# Fitting a minibinder to a strand edge of a DUF370 protein

An exposed β-strand edge poses a double chemical problem: its backbone needs hydrogen-bond partners in the proper register, while the side chains around it need neighbours worth shedding water for. On this target, the DUF370 domain-containing protein from Tissierella, the strand is largely hydrophobic, and the flanking helices and loops mix aromatic, polar and charged groups. All structures and binding changes described here are computed, not measured.

Target sequence: MIIHIGDNNYIFEKDIIAILDKKAAEGTKKTREFISKIIEDNCLIGNLDLNTKSYIIVSDNDKTMVYTSNISSKALANRNNYE

Starting binder, 70 residues: MSPAERARLIALQTIAFIENRLGIDFNFGKDIDAVVKVDGDNIKFWVLQNGQTALFIVNEKELKEFVAAQ

The binder pairs its third strand with the target's strand from Ile17 to Asp21. Its first helix and the following loop lie to one side, and its other strands reach toward the target's C-terminal end. Each variant is made from the working design, the best one so far.

## The loop and the neighbouring sheet

The first variant combines D25L and F56Y. Binder Asp25, in the loop, makes backbone hydrogen bonds to target Thr28 and Thr31 and rests against Thr28 and Lys30, while binder Phe56, on the third strand, covers target Ala18. Together the replacements decrease predicted affinity and are dropped. The binder cannot be placed reliably, and neither replacement can be singled out.

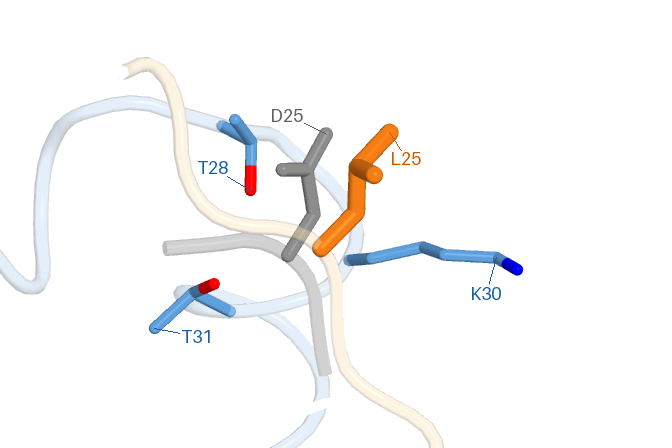
D25L beside target Thr28, Lys30 and Thr31, with the old side chain gray, the new one orange and target residues blue. These views use one predicted model apiece and draw its polar contacts as dashes; the description keeps to bonds found in a majority of the models.

I24L alters the loop residue that leans on target Phe34. Predicted binding is essentially unaffected, and Ile24 stays. Leucine reaches the same ring, suggesting that either branching pattern serves in a hydrocarbon of this size.

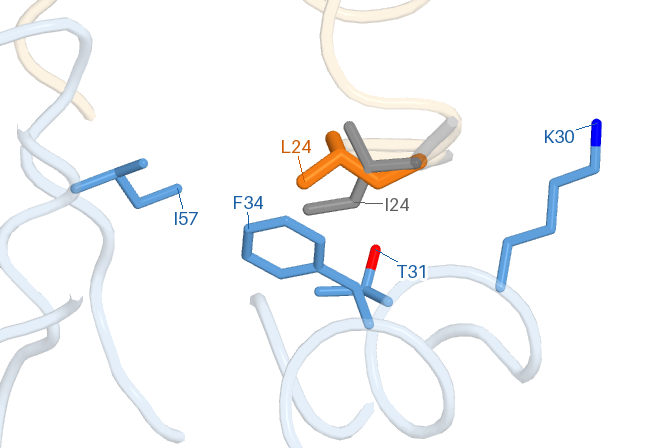
I24L with target Lys30, Thr31, Phe34 and Ile57.

I24S changes that same neighbour of target Phe34, alongside A54Y on the third strand, where alanine only grazes target Ile19, Leu20 and Ser73. The result is modelled as a far looser binder than the working design and is discarded. No dependable placement emerges. Serine may give up hydrophobic contact, tyrosine may crowd the paired strands, or both.

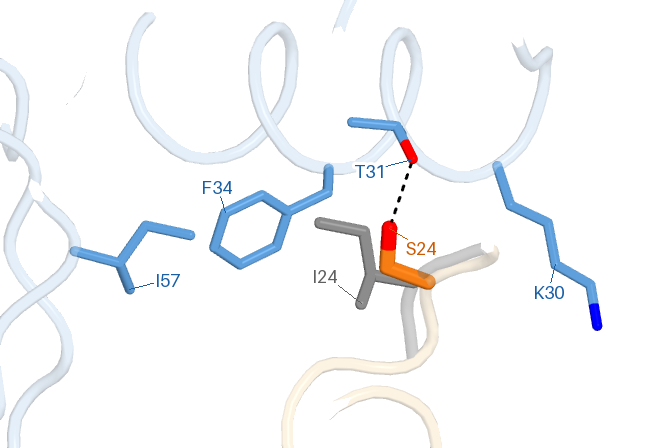
I24S among target Lys30, Thr31, Phe34 and Ile57.

D25Y and A54F put rings in place of the aspartate beside target Thr28 and the alanine near target Leu20. What they produce is weaker predicted binding, and neither is kept. The bound arrangement is again uncertain, leaving no contacts to explain the loss.

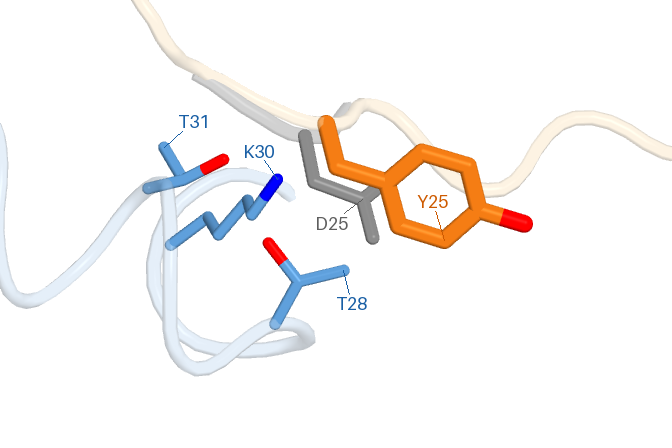
D25Y next to target Thr28, Lys30 and Thr31.

F26L replaces a loop residue lying on target Leu20, and W46Y a second-strand residue lying on target Lys74 and Ala77. This variant is predicted to bind better and becomes the working design. Leu26 still meets target Leu20, while Tyr46 contacts target Ala77 and Tyr82. Binder Thr53 gains a backbone hydrogen bond to target Ser73 and contact with Lys74, although binder Lys37 loses its bond to the backbone of target Asn81. Smaller side chains may let the sheet settle more comfortably, but the credit belongs to the pair.

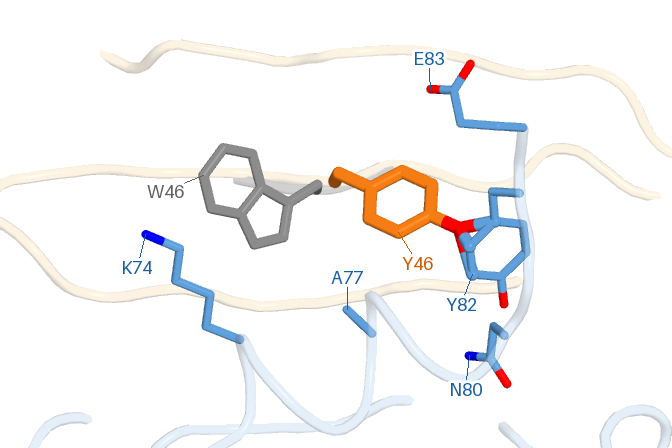
W46Y with target Lys74, Ala77 and Tyr82.

## The helix, the loop and the rim

R21K and D25E both preserve charge. Binder Arg21, on the helix, lies against target Ile17, and binder Asp25 holds the loop to target Thr28 and Thr31. The computed result is weaker binding, so both are set aside. Glu25 retains the aspartate's contacts, whereas Lys21 scarcely reaches target Ile17. Poorer cover of that isoleucine is a plausible cost, though the longer glutamate may also contribute.

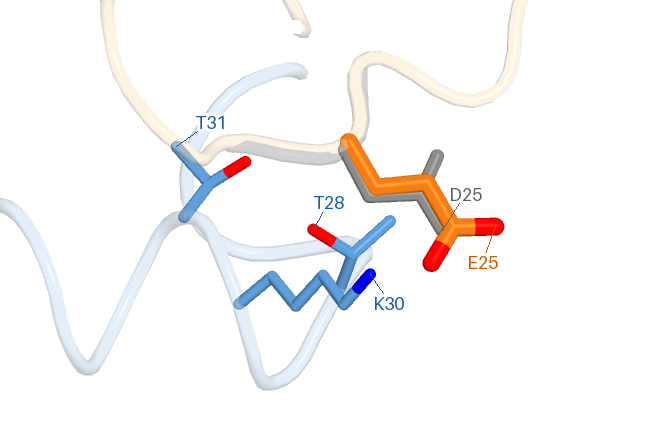
D25E near target Thr28, Lys30 and Thr31.

Q52L changes a third-strand glutamine that touches target Ala24. The replacement decreases predicted affinity, and Gln52 remains. Leucine contacts both Lys23 and Ala24 of the target, and binder Thr53 gains a main-chain pairing with target Asp21, so the contacts do not explain the result. Perhaps this rim position is wet enough to prefer an amide.

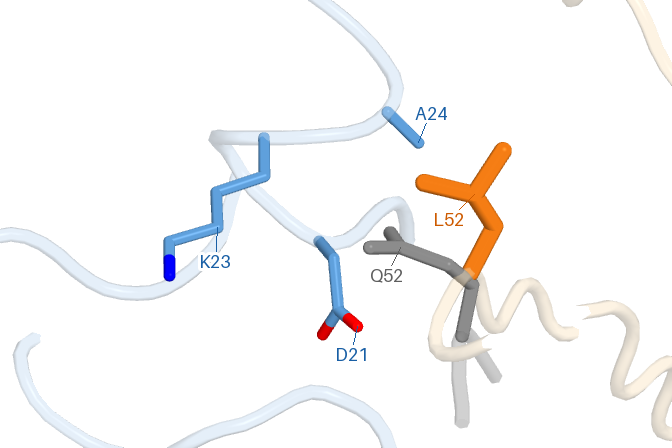
Q52L beside target Asp21, Lys23 and Ala24.

L22Y comes with K37M. Binder Leu22, on the helix, nestles among target Ile17, Phe34 and Ile57, while binder Lys37, on the first strand, lies along target Tyr82. Predicted binding suffers badly, and the pair is rejected. Tyr22 trades target Ile57 for Thr64, Met37 moves to target Asn81, and binder Arg21 loses its contact with target Ile17. I suspect tyrosine is too bulky for this hydrophobic cluster, but its effect is not isolated.

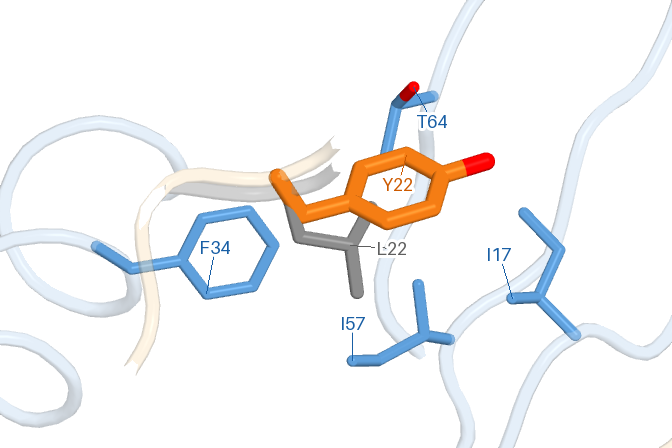
L22Y among target Ile17, Phe34, Ile57 and Thr64.

D25Y now appears alone, replacing the aspartate that meets target Thr28, Lys30 and Thr31. The variant is expected to be a looser binder than the working design, so Asp25 stays. Tyrosine keeps the same backbone bonds and packing, which leaves the loss unexplained by contacts. Aspartate may favor the loop's shape or complement target Lys30; either idea fits the declines in the leucine and glutamate variants, given their accompanying replacements.

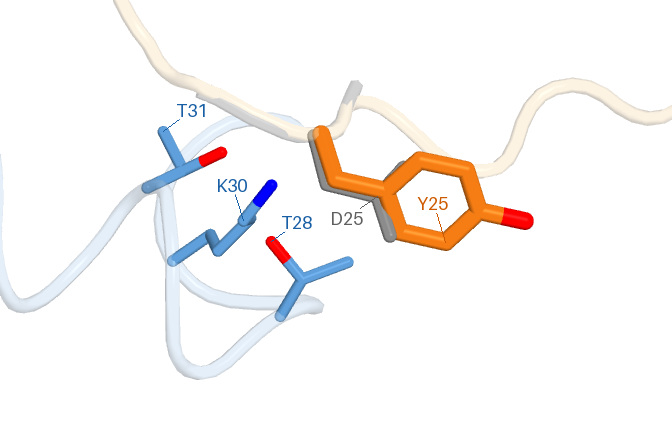
D25Y with target Thr28, Lys30 and Thr31.

I24Q puts an amide where the binder's isoleucine now touches target Thr31 and Phe34. It produces much weaker predicted binding and is not kept. The model finds no trustworthy placement. With leucine tolerated and both the serine and glutamine variants faring very poorly, position 24 appears to need a nonpolar side chain.

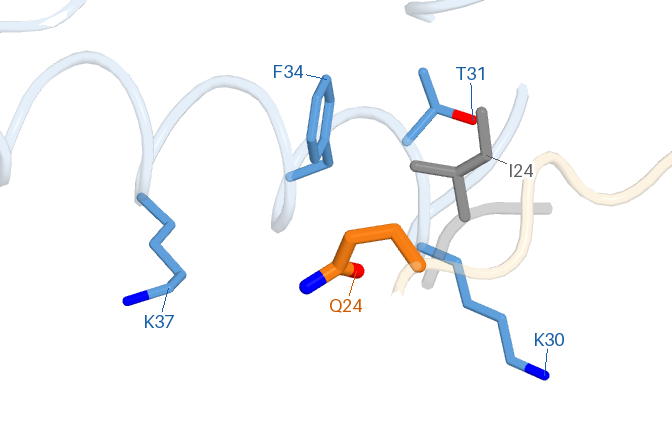
I24Q near target Lys30, Thr31, Phe34 and Lys37.

## The paired strands and their flanks

K44M and F56H alter two binder strands. Lys44 forms a salt bridge with target Glu13 and touches Tyr82, while binder Phe56 covers target Ala18 and Leu20. This variant is predicted to bind far worse and is dropped. Met44 finds no lasting partner, and His56 only brushes target Ile19 and Leu20. The binder shifts, and target Ile17 loses both its contact with binder Ile18 and its main-chain bond to binder Ile57. Removing a charge pair and hydrophobic cover together probably unsettles the strand pairing.

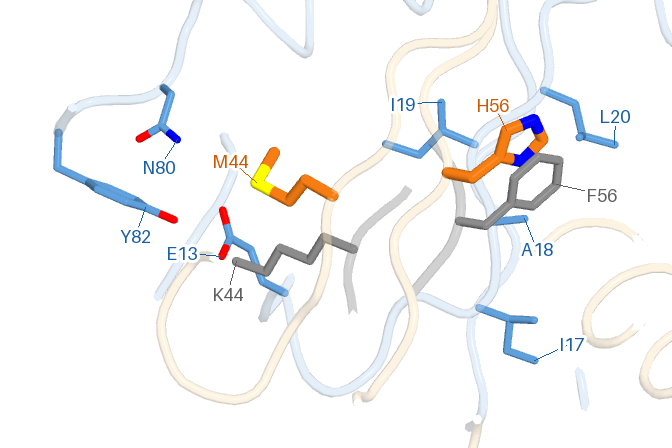
F56H and K44M with target Glu13, Ile17, Ala18, Ile19, Leu20 and Tyr82.

K37I replaces the binder lysine beside target Tyr82, and T53W the threonine that makes backbone hydrogen bonds to target Asp21 and Ser73 and touches Lys74. Computed binding is about the same, so the working design stands. Trp53 preserves those contacts, while Ile37 only skims target Asn81. Backbone bonds can survive a change of side chain, which may explain the tolerance, although opposing effects could also cancel.

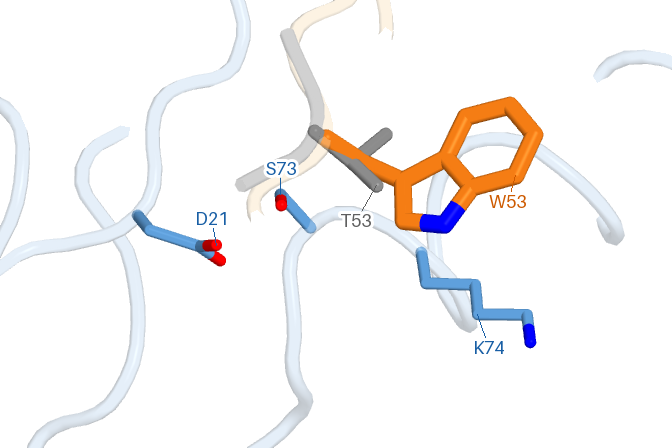
T53W beside target Asp21, Ser73 and Lys74.

L26Q and F56M change two neighbours of target Leu20: binder Leu26 in the loop, and binder Phe56, which also covers target Ala18. The pair sharply decreases predicted affinity and is not carried forward. Gln26 stays against target Leu20 and adds a hydrogen bond to target Thr31, but Met56 makes only glancing contact with target Ile17 and Ala18. Thinner hydrophobic cover probably outweighs the new bond. Every variant lacking Phe56 has lost ground, though always with a second replacement present.

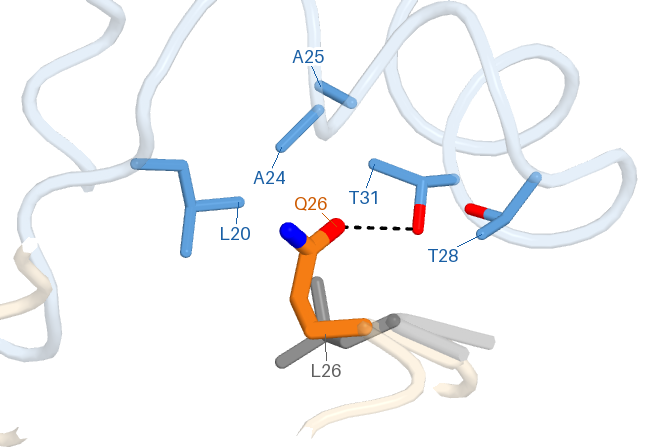
L26Q among target Leu20, Ala24, Ala25, Thr28 and Thr31.

K37L changes the binder lysine beside target Tyr82, this time with I57W. Binder Ile57 rests on target Ile16 and pairs its backbone with target Ile17. Predicted binding suffers, and the combination is left behind. Trp57 keeps both interactions and adds contact with target Glu13, while Leu37 hardly reaches target Asn81. Since the Ile37 variant was tolerated, the bulky indole is the likelier cause, though no lost contact at position 57 supports that.

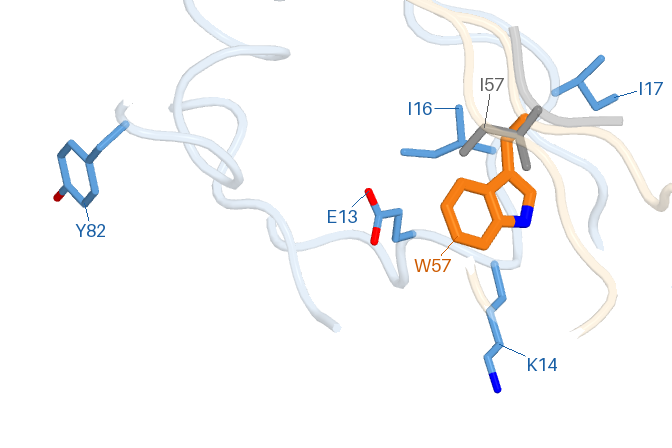
I57W with target Glu13, Ile16, Ile17 and Tyr82.

L48E and T53S come together. Binder Leu48, on the second strand, has no persistent target contact, and binder Thr53 sits against target Asp21, Ser73 and Lys74. Predicted binding improves greatly, and both replacements enter the working design. Ser53 pairs its main chain with target Asp21 and hydrogen-bonds to Asp21 and Ser73, while Glu48 just approaches target Lys74. Binder Asn50 and Gln52 now engage target Lys23, and binder Ala54 meets target Leu20. Losing threonine's methyl may let the strands close up, and glutamate may suit the nearby positive charge, but their shares cannot be separated.

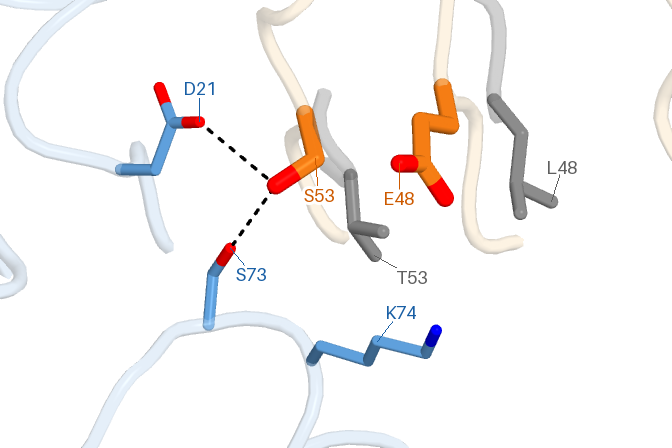
T53S and L48E with target Asp21, Ser73 and Lys74.

I18V removes a single carbon from a helix residue that lies on target Ile17. The result is modelled as a tighter binder and becomes the working design. Val18 keeps that contact, and elsewhere binder Glu48 now forms a salt bridge with target Lys74. A small resettling of the binder could connect the two, but the local contacts offer no explanation.

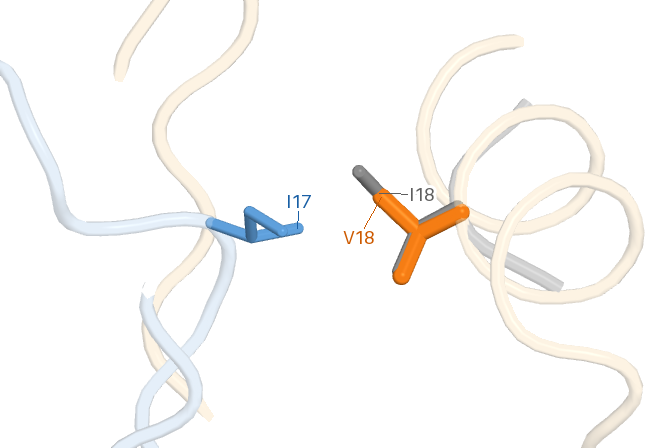
I18V against target Ile17.

L55K changes a third-strand leucine that pairs its backbone with target Ile19 and sits against Ile19 and Tyr82. It produces far weaker predicted binding, so Leu55 stays. Lys55 retains those contacts, reaches target Ala77 and forms a salt bridge with Glu13, while binder Lys37 loses the bond it had regained to the backbone of target Asn81. Burying a charge among hydrophobic groups probably costs more than the new ion pair repays.

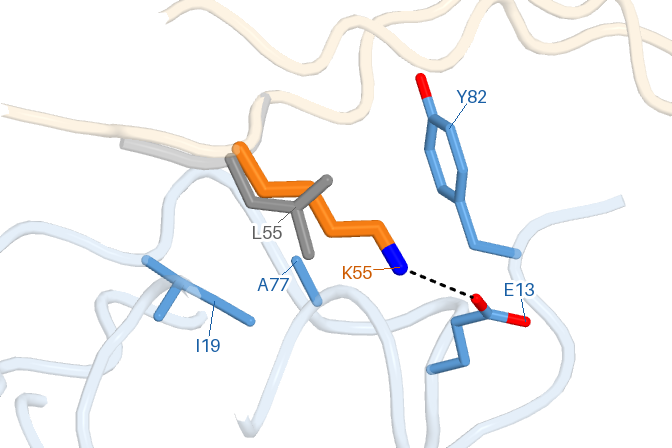
L55K among target Glu13, Ile19, Ala77 and Tyr82.

## The whole interface

The best design carries I18V, F26L, W46Y, L48E and T53S. It is predicted to bind far better than the start, and its interface is modelled with confidence.

Final sequence: MSPAERARLIALQTIAFVENRLGIDLNFGKDIDAVVKVDGDNIKFYVEQNGQSALFIVNEKELKEFVAAQ

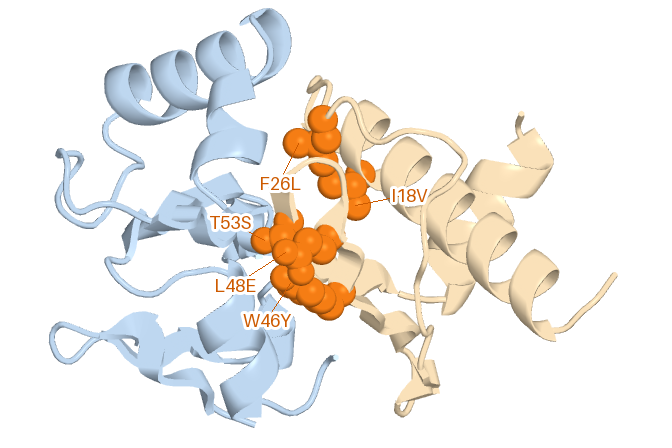
The final complex, with the target pale blue, the binder pale orange and side chains that differ from the start as orange spheres.

The predictions favor a binder whose third strand pairs with target Ile17, Ile19 and Asp21 under hydrophobic cover from binder Leu55, Phe56 and Ile57, with a small Ala54 alongside. On the helix and loop they favor modest aliphatic side chains: Val18 and Leu22 over target Ile17, isoleucine or leucine at 24 against target Phe34, and Leu26 on target Leu20.

Around that core, the preferred binder residues are more polar: Asp25 in the loop, Gln52 at the rim, Ser53 by target Asp21 and Ser73, Tyr46 by target Tyr82, and Lys44 and Glu48 opposite target Glu13 and Lys74, respectively. Several of these preferences rest on paired replacements, as does the caution against large rings at binder positions 22, 54 and 57. The clearest things to avoid, by prediction, are a polar residue at 24, a positive charge at 55, tyrosine at 25 and leucine at 52.